# Side-chain changes in a minibinder against a DUF2487 protein

The target was a DUF2487 domain-containing protein from Bacillaceae.

Target sequence: MRWTESDIAIYEKEREYVDTAVLPLLPISMTSSVKTIVSMGEYITIISGELERQLKGRLLLMPAFTYLQSEDSETRVERLKQVEEELYKGGIKHIITLSADVDWKQSESKLSSALLWMPAIPLEHMDEQYKMETISAQVKQVLQFVTNTWQSNTNS

Starting binder sequence: MDIFDEILEEQKEGDEHLMYILEAFNKIDDESDDKEIKRLSSNIVGLAMIGPDKKTLKRIKKNLKEFKKAAKNPKYLKILKKAIKEVKEAKKN

All structures and effects on binding were computed, not measured.

1. With D29->K in helix 2 and N43->H in helix 3 introduced, the binder's predicted affinity fell sharply. N43 had hydrogen-bonded to the backbone and side chain of target D127, whereas histidine kept only the backbone bond. K29 retained the contact with target P122 and reached H125, but the binder shifted, losing hydrogen bonds to target M126 and T134. The poorer fit to D127 was a plausible cause, although the changes were not separated. The starting sequence remained the working design.

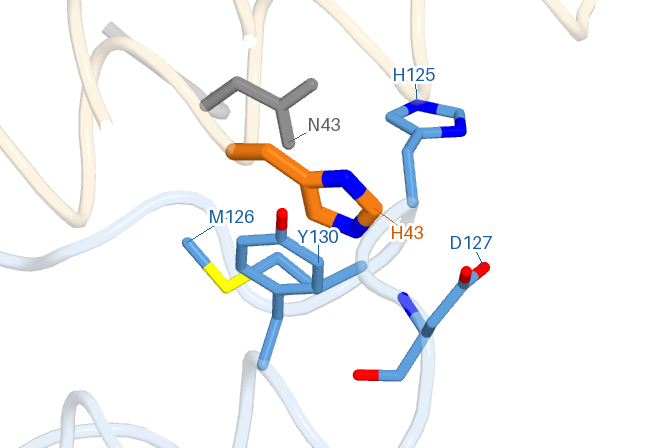
Binder N43->H beside target H125, M126, D127 and Y130, with the old side chain gray, the new one orange and target residues blue. Throughout, dashed lines are the polar contacts of just the one model drawn; some don't hold up in repeat predictions, and the text doesn't count them.

2. Adding K35->Q and K38->L to helix 3 was predicted to make binding little different. Leucine preserved K38's contact with target H125 while removing a positive charge near the target's own K35. Binder Q35 only grazed H125, where the lysine had made no lasting contact. Relieving the repulsion apparently gained little, and neither change was kept.

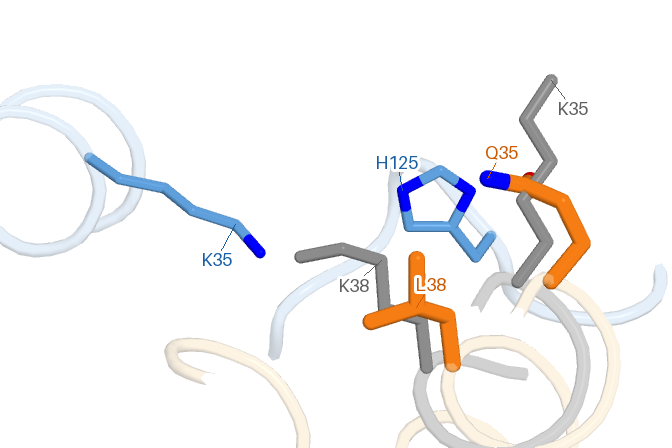
Binder K38->L and K35->Q with target K35 and H125.

3. D30->Y was tried in helix 2, and modelled binding held about steady. The aspartate's hydrogen bond to target T36 gave way to tyrosine packing against target S33 and T36. This seemed an even exchange, and the working design retained D30.

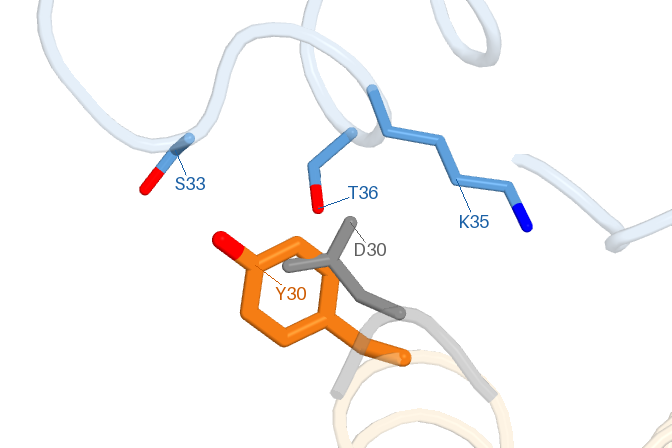
Binder D30->Y with target S33, K35 and T36.

4. With D30->Y and N43->Y introduced together, predicted affinity dropped steeply. The binder could not be placed reliably, so its new contacts were unknown. Because D30->Y alone had been tolerated, N43->Y was the likely cause: a large ring probably could not reproduce the compact amide's hydrogen bonds to target D127. The variant was set aside.

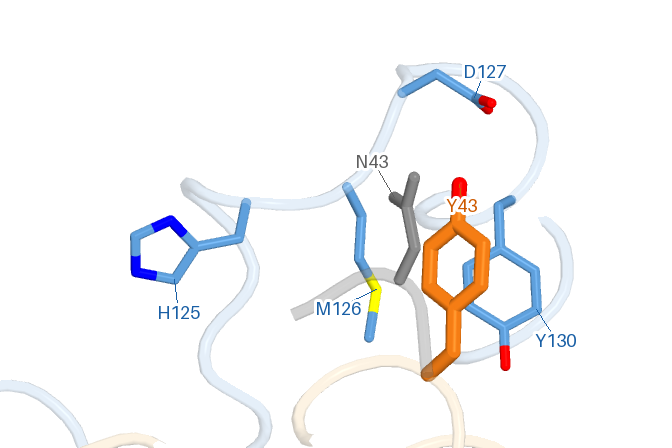
Binder N43->Y with target H125, M126, D127 and Y130.

5. Adding E10->Q in helix 1 and D29->Y in helix 2 was predicted to make binding tighter. Aspartate had touched target P122, while tyrosine lay against both P122 and H125 in the same loop. Aromatic rings pack well against proline and histidine, and binder position 10 had no stable target contact before or after. Y29 therefore offered the more direct explanation, though it was not tested alone. Both changes entered the working design.

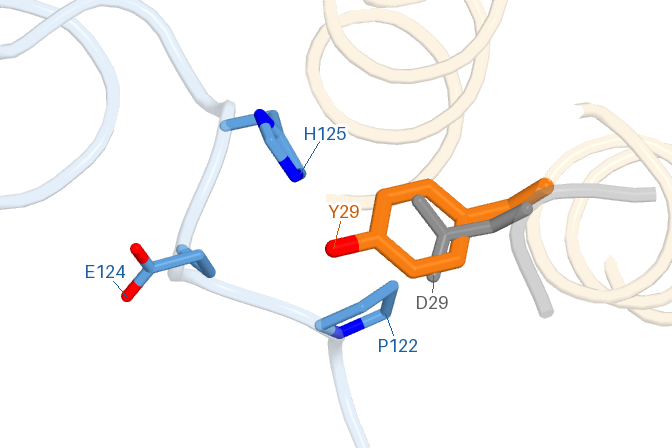
Binder D29->Y with target P122, E124 and H125.

6. When I50->V was tried in helix 3, computed binding stayed about level with the new working design. Isoleucine had rested against E133, T134 and A137 on a target helix. The shorter valine reached only E133, and binder M49 stopped packing against target Q138. These contacts appeared to allow some trimming, but I50 was retained.

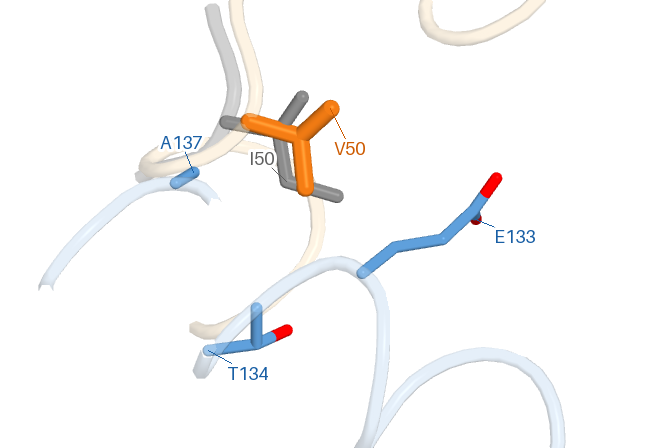
Binder I50->V with target E133, T134 and A137.

7. With S42->M in helix 3 and R59->H in helix 4, predicted affinity fell greatly. Methionine touched target P122 and H125 but gave up serine's packing and hydrogen bond to the backbone at target M126. Histidine stayed against target Y130 but lacked arginine's salt bridge to target E133. Either polar loss could have mattered, as could contacts lost elsewhere, including that of binder M19 with target P119. Neither change was adopted.

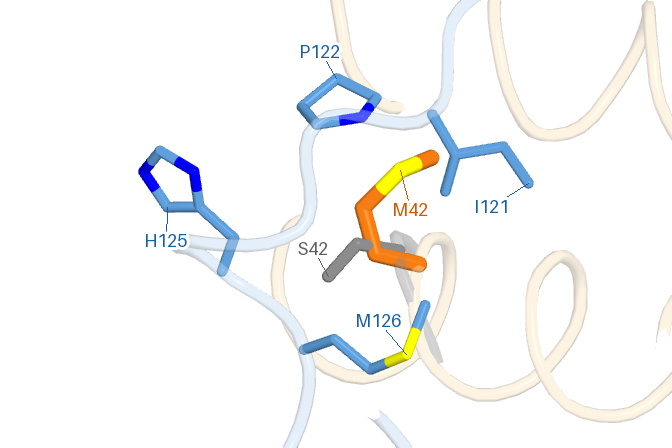
Binder S42->M with target I121, P122, H125 and M126.

8. Adding M49->Y to helix 3 left predicted binding much the same. Tyrosine preserved methionine's packing against target I121 and Q138 and extended it to P119, while the hydrogen bond from the binder backbone to Q138 disappeared. The site seemed to accommodate a ring without rewarding it, and M49 stayed.

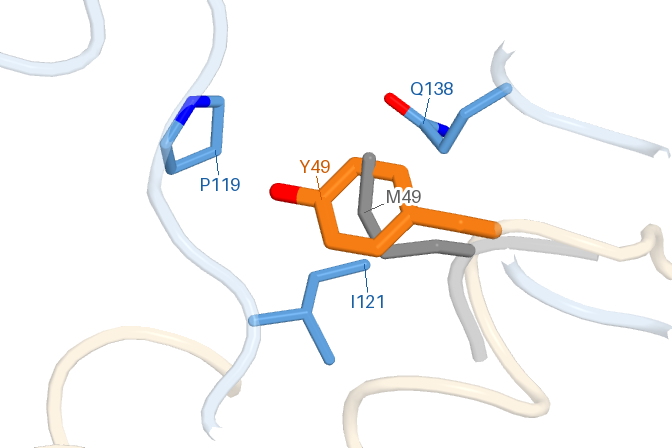
Binder M49->Y with target P119, I121 and Q138.

9. V45->F and G46->F were tried together in helix 3, and modelled binding dropped heavily. F45 added target P119 to valine's contact with I121. F46 touched target I121, Y130, E133 and T134, but lost the hydrogen bond that glycine's backbone had made to T134. The bond from binder S42 to target M126 also vanished. Despite their added contacts, the rings probably kept the helix from seating closely, and the variant was discarded.

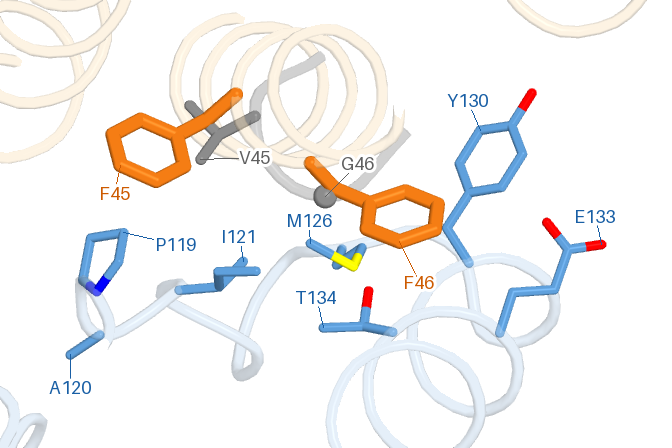
Binder G46->F and V45->F with target residues including P119, I121, Y130, E133 and T134.

10. With R39->L and G46->M introduced in helix 3, predicted affinity was far lower. No dependable binding arrangement emerged. Leucine could not form R39's salt bridge with target D127, and methionine added bulk where glycine had approached target T134. Either might have disrupted the interface, and the working design was unchanged.

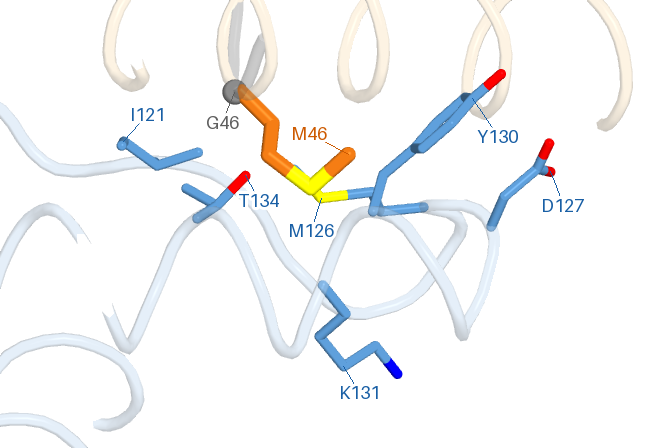
Binder G46->M, laid onto the earlier design's pose, with target residues including I121, M126, Y130 and T134.

11. Adding Y29->R in helix 2 and M49->A in helix 3 was predicted to make binding weaker. Arginine touched target P122 but lost tyrosine's contact with H125. Alanine kept the backbone hydrogen bond to target Q138 without methionine's packing against I121 and Q138. The binder also shifted, and its M19 left target P119. Reduced packing at either changed site could have explained the decline, and both changes were dropped.

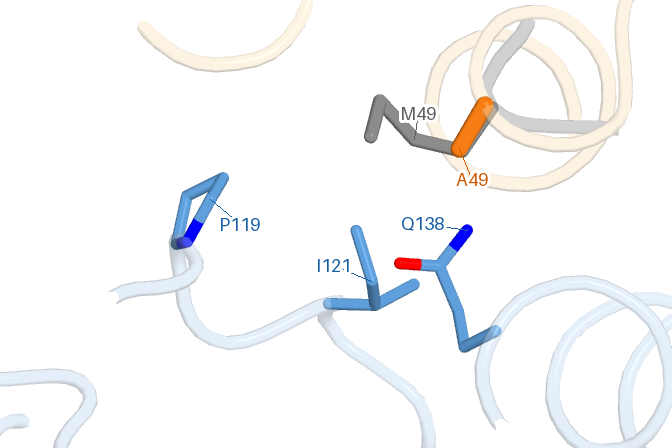
Binder M49->A with target P119, I121 and Q138.

12. Y29->F in helix 2 was tried with L47->R in helix 3, and computed binding fell sharply. The binder's placement was too uncertain to assign contacts. Phenylalanine conserved the ring that had met target P122 and H125, whereas arginine put a charge where leucine had rested against target Y130. L47->R was thus the more suspect change on chemical grounds alone. Neither was carried forward.

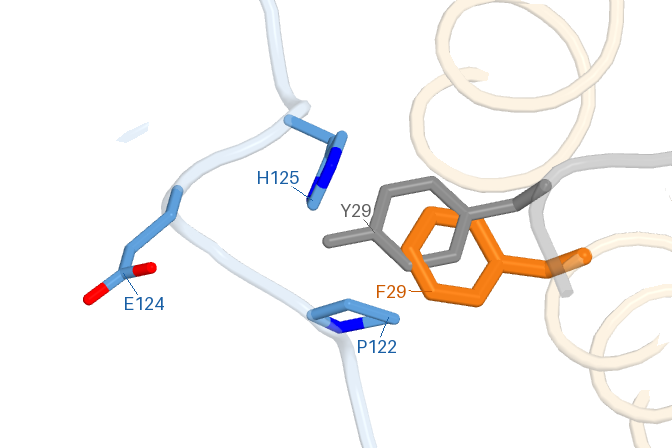
Binder Y29->F with target P122, E124 and H125.

13. With N43->W in helix 3 and R59->M in helix 4, predicted affinity declined steeply. No reliable complex was obtained. The variant lacked both the amide that had bonded to target D127 and the charge that had paired with target E133, and hydrophobic replacements apparently could not compensate for the combined loss. The working design kept N43 and R59.

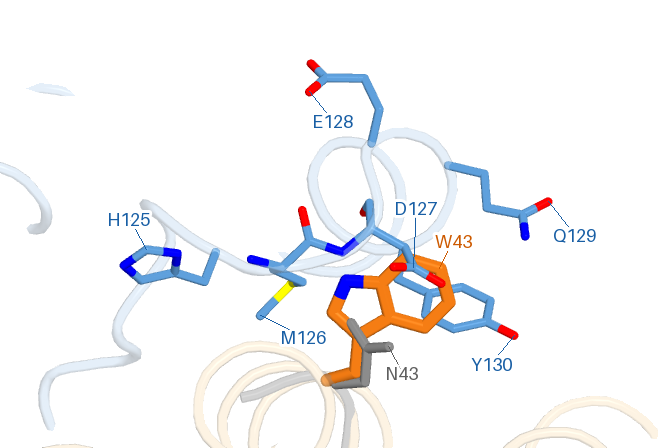
Binder N43->W, laid onto the earlier design's pose, with target H125 through Y130.

14. Adding M49->E in helix 3 and K55->F in helix 4 was predicted to make binding much weaker. The bound geometry was uncertain. Glutamate introduced a charge where methionine had met the hydrophobic target I121, while phenylalanine removed the salt bridge that K55 made to target E133 in the working design. Either could have been costly, and the variant was rejected.

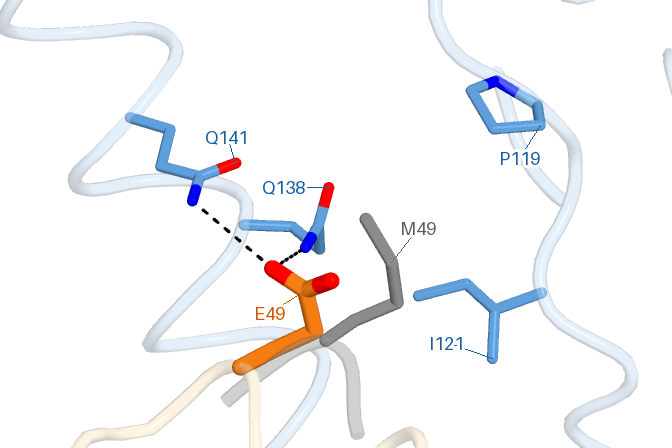
Binder M49->E with target P119, I121, Q138 and Q141.

15. V45->A was tried in helix 3, and modelled binding rose. Valine had pressed against target I121, which alanine only brushed, and binder L22 in helix 2 gained a contact with target P119. The smaller side chain may have let the neighboring surfaces settle together, a reading consistent with the poor result of the variant containing F45. The change joined the working design.

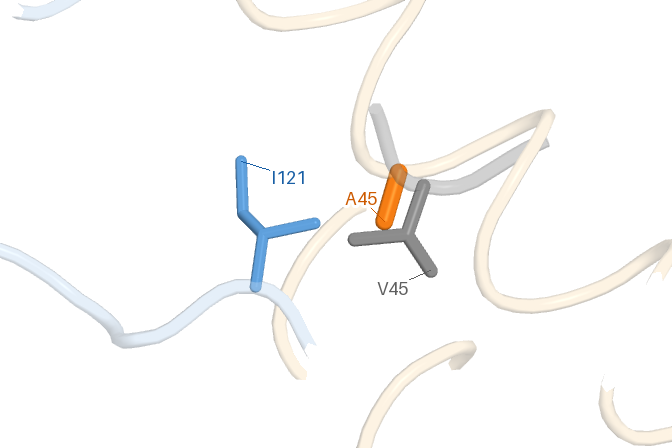
Binder V45->A with target I121.

16. With G46->I introduced in helix 3, predicted affinity fell greatly. Glycine had lain in light contact with target I121, M126 and T134, and the variant could not be positioned with confidence. This single change suggested that there was too little room for a bulky side chain, in agreement with the variants containing F46 and M46. G46 was retained.

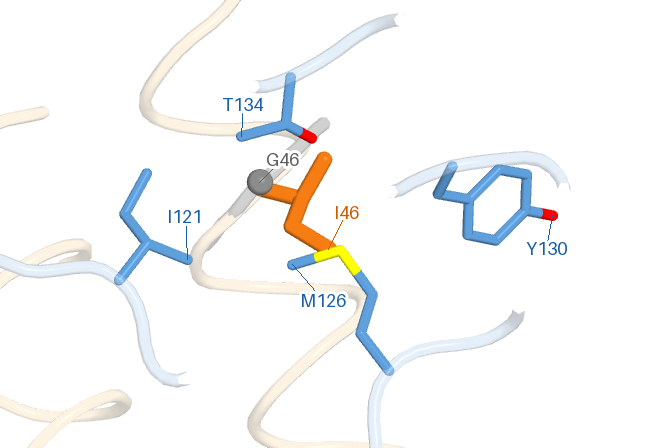
Binder G46->I, laid onto the earlier design's pose, with target I121, M126, Y130 and T134.

The best design was variant 15, which carried E10->Q, D29->Y and V45->A. Its interface was modelled with confidence, and its predicted binding was far better than that of the starting binder.

Final binder sequence: MDIFDEILEQQKEGDEHLMYILEAFNKIYDESDDKEIKRLSSNIAGLAMIGPDKKTLKRIKKNLKEFKKAAKNPKYLKILKKAIKEVKEAKKN

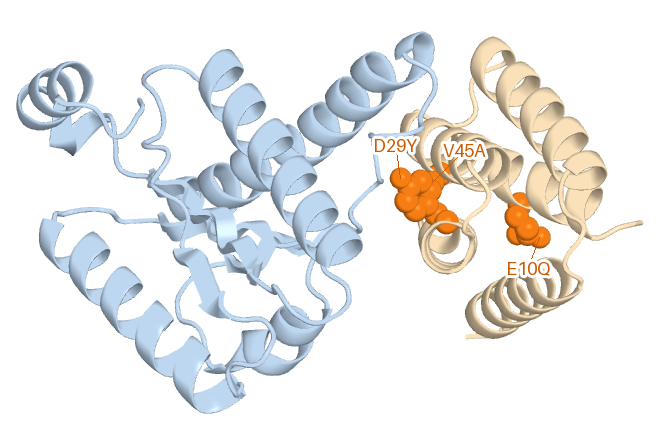
The final complex, with the target pale blue, the binder pale orange and the side chains that differ from the start as orange spheres.

The predictions favored a binder that covered the target's P119 to D127 loop and the helix following it, with polar partners for the acidic residues. Binder N43 supplied a compact amide and R39 a positive charge for target D127, while binder R59 paired with target E133. Every variant that replaced one of these fared far worse, although each also carried a second change. Binder N26, which was never varied, hydrogen-bonded to the backbone of target A120.

Around these polar contacts, the favored design placed an aromatic Y29 against target P122 and H125. Its hydrophobic M19 and L22 met target P119, its L47 met target Y130, and its M49 met target I121 and Q138. Tyrosine was tolerated at binder position 30 or 49, as were valine at 50 and the pair Q35 and L38.

Where helix 3 approached the target closely, the predictions favored small residues: alanine at binder position 45, glycine at 46 and, less certainly, serine at 42. They argued most clearly against bulk at 46 and rings at 43 and, from paired changes only, against charge at 47 or 49.